# Mutating a helical minibinder against a DUF4426 protein

The target is a DUF4426 domain-containing protein from Cellvibrionaceae.

Target sequence: MNLRHFPRLACVILLLSSSLAWAQKEIPSARELDESERSKTFGSYTVHFSVFNSAFVPPAVAEIYQINRARNQVLVNISVTQSKDGKTSLGLPAKVSGTAKNLIQQMQTLDFQTISEGEATYYIAPLKHTNEEVYNFAIQVIPEQSGTPLEVRFSRKLYVQEAE

Starting binder: NEELEKILKEAEERFKIESKKFFDFVNKYKDVKYEDLSYAQRKKRAQLELFALIELVAVEDAREDLRKAQ

The predicted pose of the binder on its target:
């Protein structure tokens, strides 16, 4: 993962947030794409979202789930957990849908497959991309137990995995 | 940064749970060649491995977020 592409921009933003930051605030909110945002909580529910290169998946696993391992393809993972009585569940069953839109408004519908084992359920969708492409994700999660739609939005800058 | 530390701790707990399921399965079948596992057994192994991988990614991401905030 190439997290160092804009380290100086993050440092500049932090410095501008000091004693006079509001008077010098010229930084657009879009430039503050929150690559660190990994979950969103809705009452007792938390939606977890991650994006990782498909080549990280072991070949035997990819074969069984028919995952194309490619340098220019990531997997979008969604799960929803619930905290009750001080205990947090693993991923719960839900209806998951979403889109990914790049900065030139090209949109892909995310084709989530459900992967369940015992008490854990995960939702995985492939997304093809070009190097350093920024995608805005819009995801809806409807936990089966509640039926209440949970809406999350996040952005990621995606990198093509370098050759061997 | 207390919020990022909480996120990391929770991801580490989920990773501990999922990795234990995977390694317990592998250990249960340690004397069986992969080729001799049934399709159902291979599928379960793959599910458990994928779940552990997902949570490992969550841990690594949370560690990086905490590092950047310090």
């Amino acid at each position: 993962m190439n997290l160092r592409h804009f380290p100086r921009l993050a440092c500049v933003i932090l410095l501008l947030s000091s004693s006079l930051a509001w008077a010098q605030k010229e930084i657009p909110s879009a430039r503050e794409l929150d690559e660190s945002e990994r979950s969103k909580t809705f009452g007792s529910y938390t939606v977890h979202f991650s994006v990782f290169n498909s080549a990280f998946v072991p070949p035997a696993v990819a074969e069984i789930y028919q995952i194309n391992r490619a340098r220019n393809q990531v997997l979008v993972n969604i799960s929803v957990t619930q905290s009750k009585d001080g205990k947090t569940s693993l991923g719960l069953p839900a209806k998951v849908s979403g889109t990914a839109k790049n900065l030139i408004q090209q949109m892909q519908t995310l084709d989530f497959q459900t992967i369940s084992e015992g008490e854990a359920t995960y939702y995985i969708a492939p997304l093809k991309h070009t190097n350093e492409e920024v995608y805005n994700f819009a995801i809806q999660v409807i936990p089966e137990q509640s039926g209440t739609p949970l809406e999350v939005r996040f952005s990621r800058k995606l990198y093509v995995q370098e050759a061997e | 940064n207390e919020e990022l530390e909480k996120i990391l701790k929770e991801a580490e707990e989920r990773f501990k749970i999922e990795s234990k399921k995977f390694f317990d399965f592998v250990n249960k079948y340690k004397d069986v060649k992969y080729e001799d596992l049934s399709y159902a057994q291979r599928k379960k192994r793959a599910q458990l491995e994928l779940f552990a991988l997902i949570e490992l990614v969550a841990v690594e991401d949370a560690r990086e977020d905490l590092r950047k905030a310090q």

The 70-residue binder has two helices, and the second makes nearly all the contacts. Its A46, L50 and L53 cover a hydrophobic target patch comprising F56, V57, V61, I64 and Y65. Binder F51, I54 and V57 lie against strand residues including F52, I115 and Y122. Salt bridges join binder K44 to target E117, and binder D61 and D65 to target R38. From the first helix, I17 touches the target's loop residue L90.

All structures and effects on binding here are a prediction model's estimates, not measurements. Each trial mutates the best design so far, called the parent.

## The hydrophobic patch and the outlying positions

Problem: What does F23->N/R42->K do? Binder F23, in the first helix, has no stable target contact, and R42, in the second, grazes target I64.

Solution: The pair is predicted to be tolerated, without gain, so the parent stays. N23 hydrogen-bonds to target W22, which nearby binder residues now also touch, while K42 still grazes I64. These peripheral contacts seem to add little.

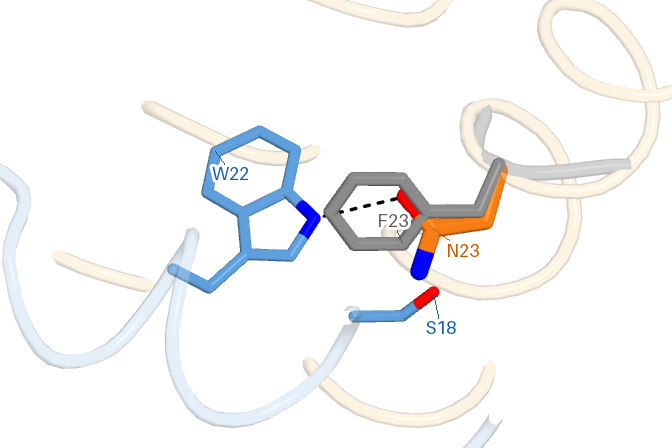
F23->N near target S18 and W22, with the old side chain gray, the new one orange and target residues blue. Dashes in these pictures mark polar contacts in a single prediction; the discussion ignores those that don't recur across predictions.

Problem: How does Q47->M/L50->F fare in the second helix? Binder Q47 hydrogen-bonds to target Y65 and the S116 backbone and touches E117, while L50 rests on V61 and Y65.

Solution: Predicted affinity holds level, and neither mutation is kept. M47 trades the hydrogen bonds for packing, and F50 reaches further, to target V57, I67, L75, I115 and I124. The patch apparently has room for larger hydrophobic groups, though the pair brings no net benefit.

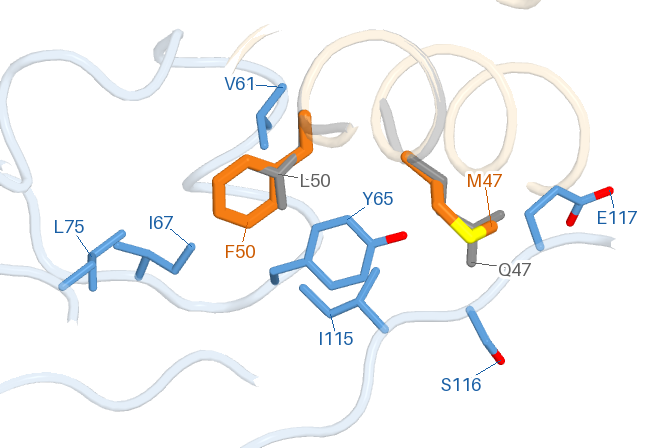
Q47->M/L50->F among target V61, Y65, I115 and E117.

Problem: What follows from R14->Q/V57->H? Binder R14, in the first helix, brushes target H48, and V57, in the second, sits against F52 and F56.

Solution: The variant is predicted to bind worse and is dropped. H57 keeps both aromatic neighbours, but Q14 has no lasting contact, the binder shifts, and Q47 loses target Y65. A polar ring may suit this spot less than valine, although either mutation could be responsible.

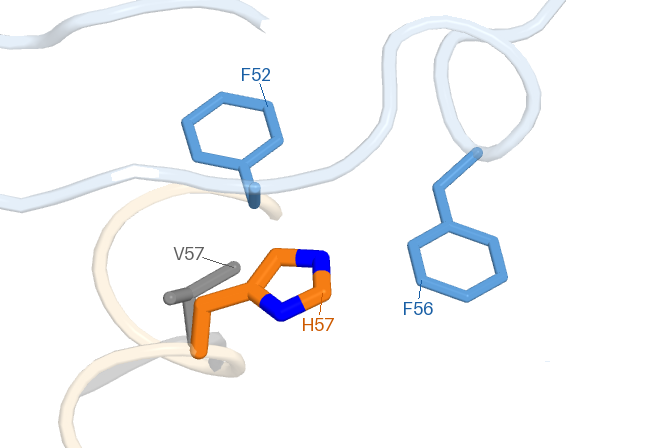
V57->H beside target F52 and F56.

Problem: Does K28->Y matter, at a first-helix position with no regular target contact?

Solution: Predicted binding is about the same, and the parent stands. Y28 finds no partner either. Binder L53 and V57 lose touch with target F56, at no evident cost.

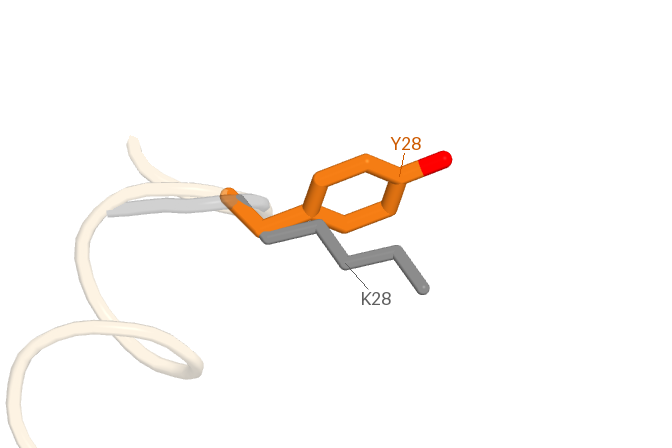
K28->Y, with no target residue close enough to draw.

Problem: What happens with L50->K, where the binder's leucine lies on target V61 and Y65?

Solution: Predicted affinity falls sharply, and the mutation is rejected. No reliable pose emerges, so new contacts cannot be read. Lysine would probably bury a charge in a nonpolar patch, which fits the acceptance of both leucine and phenylalanine here.

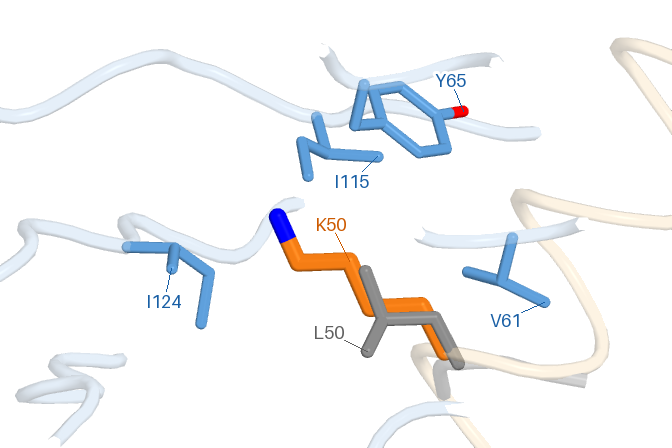
L50->K with target V61, Y65, I115 and I124.

Problem: What is the effect of E60->L, where the second-helix glutamate has no consistent target partner?

Solution: The variant is level with the parent by the score and is set aside. L60 meets target I27 as the pose shifts, but this contact outside the main site appears to be worth little.

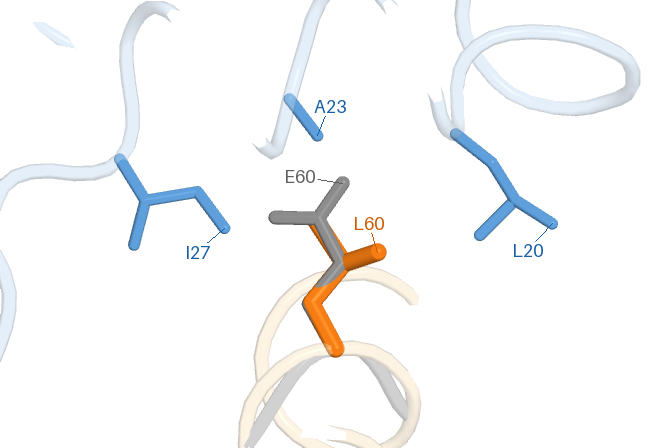
E60->L near target L20, A23 and I27.

Problem: How does F23->N behave alone, replacing a phenylalanine that makes no lasting target contact?

Solution: It leaves predicted affinity essentially unchanged and is not retained. The hydrogen bond from N23 to target W22 returns, again without apparent benefit.

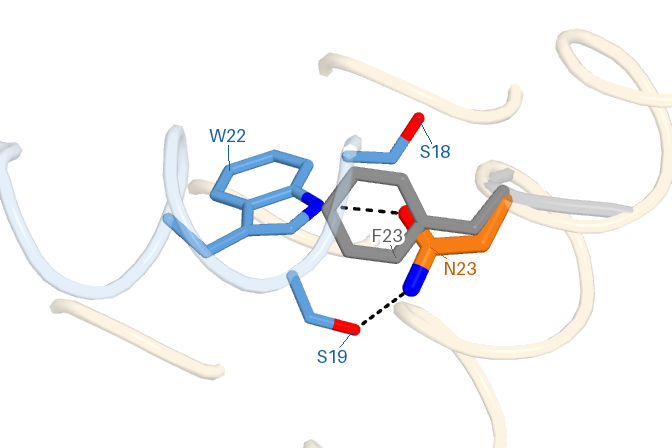
F23->N near target S18, S19 and W22.

## The strand face and its surroundings

Problem: What does R42->S/I54->P do to the second helix? Binder R42 only skims target I64, while I54 nestles against F52, N77 and Y122.

Solution: The pair is predicted to be severely damaging and is discarded. The binder has no dependable placement. Proline is the likelier cause, since it lacks the backbone NH that a helix needs and replaces a central packing group, but the two mutations are not tested apart.

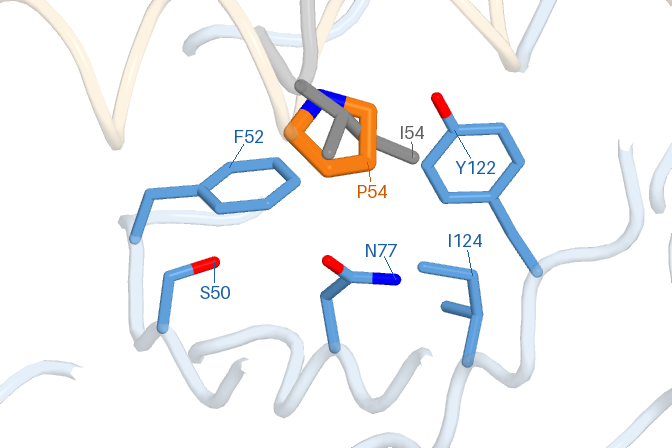
I54->P with target F52, N77, Y122 and I124.

Problem: Does K9->R make a difference, early in the first helix and without a stable target contact?

Solution: The prediction hardly moves, so K9 stays. Arginine preserves the charge and likewise finds no partner. Binder L53 and V57 again let go of target F56, which the mutation does not obviously explain.

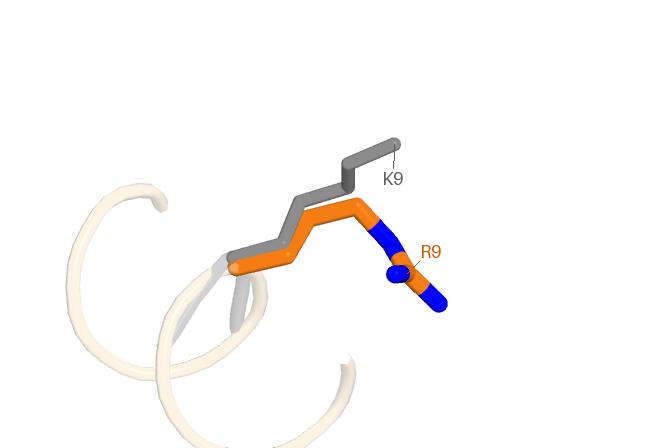
K9->R, with no target residue within drawing range.

Problem: How does L53->Y/D61->K turn out? Binder L53 leans on target F56 and V57, and D61 forms a salt bridge with R38.

Solution: The variant is predicted to bind about as well as the parent, which is retained. In a shifted pose, Y53 meets target W22 and F52, K61 puts its positive charge near R38, and several contacts with the hydrophobic patch lapse. Either the salt bridge contributes little or the new packing offsets its loss.

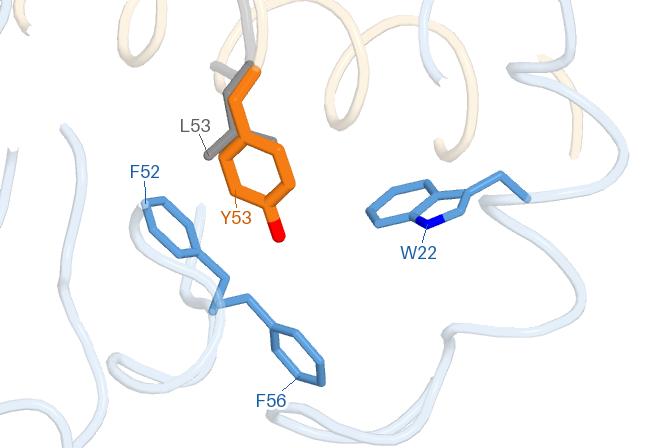
L53->Y with target W22, F52 and F56.

Problem: What comes of F51->I/E60->L? Binder F51 spreads over target I115, S116, E117, A120 and Y122, whereas E60 has no fixed partner.

Solution: Predicted affinity rises, and this variant becomes the parent. I51 touches I115, E117 and Y122, and L60 reaches target L3. The binder resettles, gaining a salt bridge from K21 to target E117 and packing from Y39 to I64, while Q47 leaves Y65. Since E60->L alone was neutral, the smaller isoleucine may fit the strands better, though it is not tested alone.

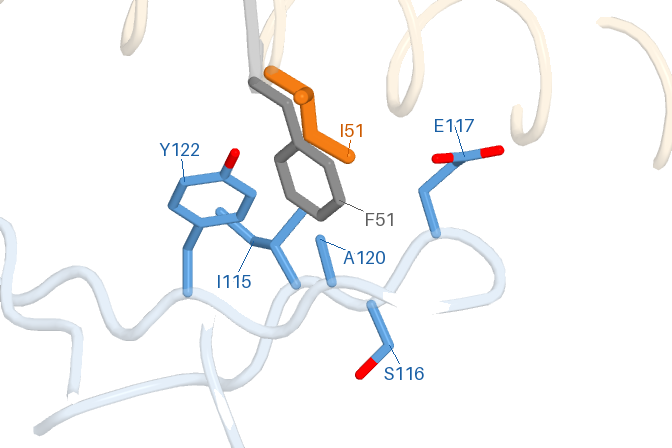
F51->I against target I115, E117 and Y122.

## The far end of the second helix

Problem: What does L60->E/R63->E do to this parent? Binder L60 touches target L3, and R63 has no persistent contact.

Solution: The pair is predicted to be tolerated but offers no advantage, so L60 and R63 remain. Neither glutamate engages the target. The leucine thus seems dispensable, which points further toward I51 as the source of the previous gain.

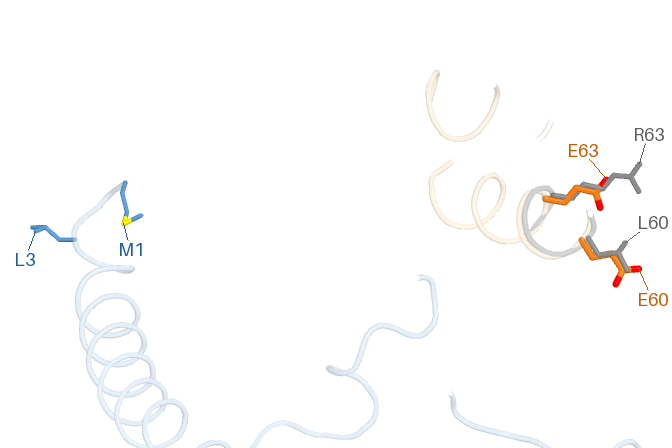
L60->E/R63->E with target M1 and L3.

Problem: Does K68->N count, near the binder's C terminus, where lysine has no settled contact?

Solution: Predicted binding neither improves nor declines, and K68 stays. The pose shifts and N68 just reaches target R31, probably too lightly to matter.

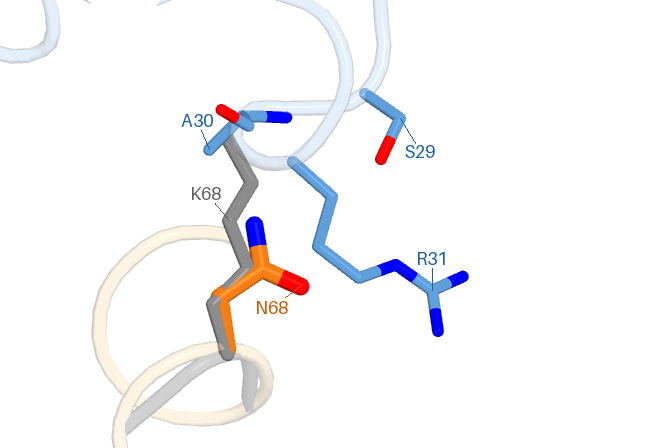
K68->N near target S29, A30 and R31.

## The first helix and the L90 loop

Problem: What is the result of E18->L, where the binder's glutamate lies close to the similarly charged target E117?

Solution: The mutation is predicted to improve binding and enters the parent. L18 settles on target L90 and Y122. As the pose adjusts, binder Q47 regains Y65 and K21 loses its salt bridge to E117. Leucine probably helps both by removing repulsion and by giving the first helix a hydrophobic foothold.

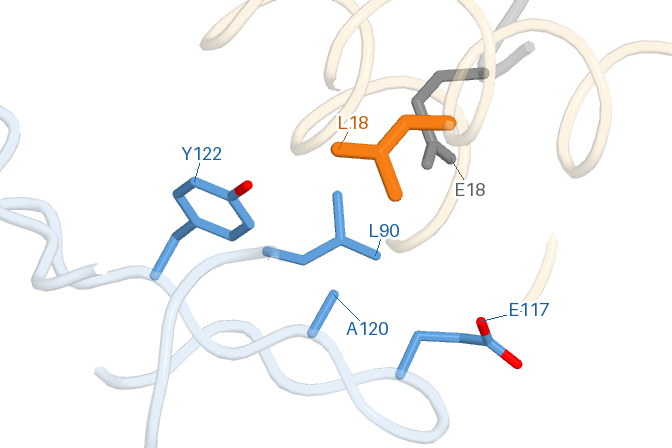
E18->L among target L90, E117, A120 and Y122.

Problem: How does R14->Q fare alone, now that binder R14 rests on target L90?

Solution: It is inferior by the score, so arginine is kept. Q14 scarcely reaches L90, and in the shifted pose binder I17 and L18 lose that residue too, with L18 also leaving Y122. The long arginine side chain may help seat this helix. It could also account for part of the earlier loss with R14->Q/V57->H, although R14 then only brushed H48.

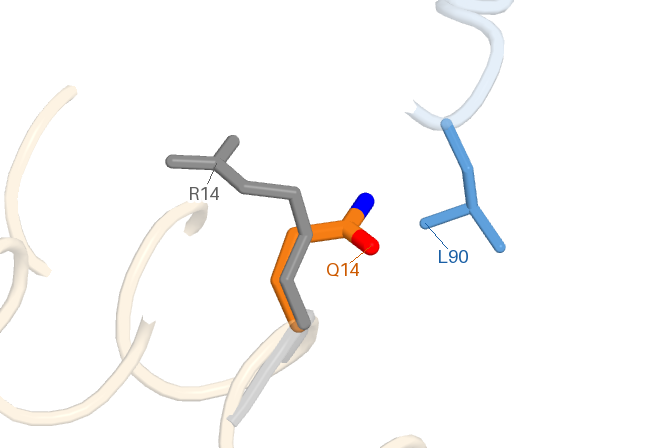
R14->Q beside target L90.

## The polar rim

Problem: What happens with L4->D/Q47->G? Binder L4 has no regular target contact, while Q47 lies against Y65 and E117 and hydrogen-bonds to the S116 backbone.

Solution: Predicted affinity stays about where it was, and the parent is unchanged. D4 finds no partner, G47 makes only glancing contacts, and binder K44 loses its salt bridge to E117. The shifted binder gains packing from A46 to Y65, I51 to E117 and I54 to F52, which may compensate. As with methionine earlier, the glutamine's hydrogen bonding appears optional.

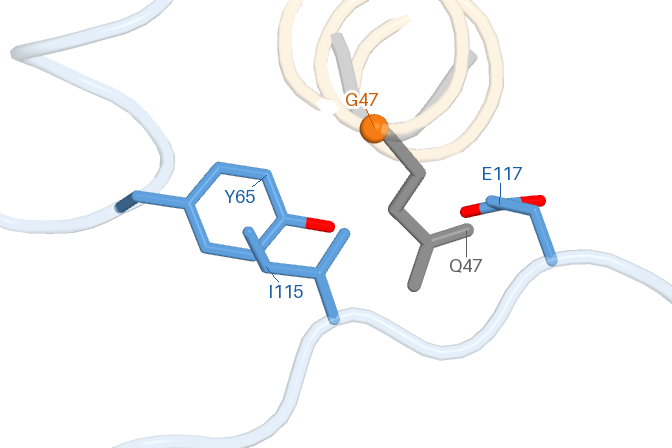
Q47->G near target Y65, I115 and E117.

Problem: What does D61->N do, given the binder aspartate's salt bridge with target R38?

Solution: It is predicted to be neutral and is not adopted. N61 still lies against R38, without the ionic pairing, and in the shifted pose binder R14 hydrogen-bonds to target T88. Together with the lysine variant, this suggests that position 61 need not be acidic.

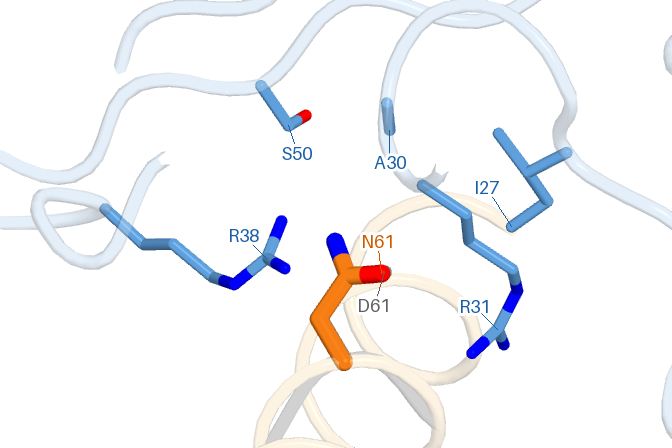
D61->N with target R31, R38 and S50.

Problem: How does L48->M fare, where the binder's leucine touches target E117?

Solution: The two designs are about equal by the score, and L48 stays. M48 makes the same contact, and binder A46 picks up target Y65. Either nonpolar side chain seems adequate here.

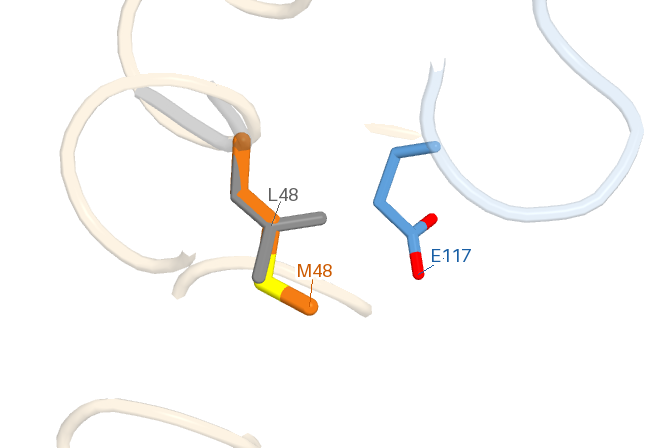
L48->M beside target E117.

## What the target favors

The best design carries E18->L/F51->I/E60->L. It is predicted to bind far better than the starting design, with a confidently modelled interface.

Final binder: NEELEKILKEAEERFKILSKKFFDFVNKYKDVKYEDLSYAQRKKRAQLELIALIELVAVLDAREDLRKAQ

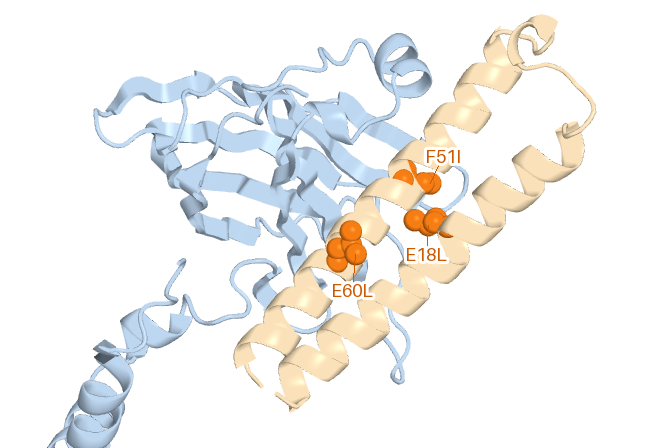
The final complex, with the target pale blue, the binder pale orange and the mutated side chains as orange spheres.

The predictions favor an unbroken second helix with a hydrophobic face. Binder position 50 suits leucine, or apparently phenylalanine, against target V57, V61, Y65 and I115. Isoleucine appears preferable to phenylalanine at 51, against I115 and Y122. Binder I54 and V57 cover N77, Y122, F52 and F56, and E55 hydrogen-bonds to Y122, though its contribution is untested.

On the first helix, the predictions favor leucine over glutamate at 18 and arginine over glutamine at 14, gathering with I17 around target L90. The rim is more forgiving: binder positions 47, 48 and 61 accept the substitutions tried, and added contacts with the target's N-terminal region bring no clear predicted gain.

The features to avoid are a positive charge at binder position 50, an acid at 18 beside target E117 and, on evidence from paired mutations only, proline at 54 and possibly histidine at 57.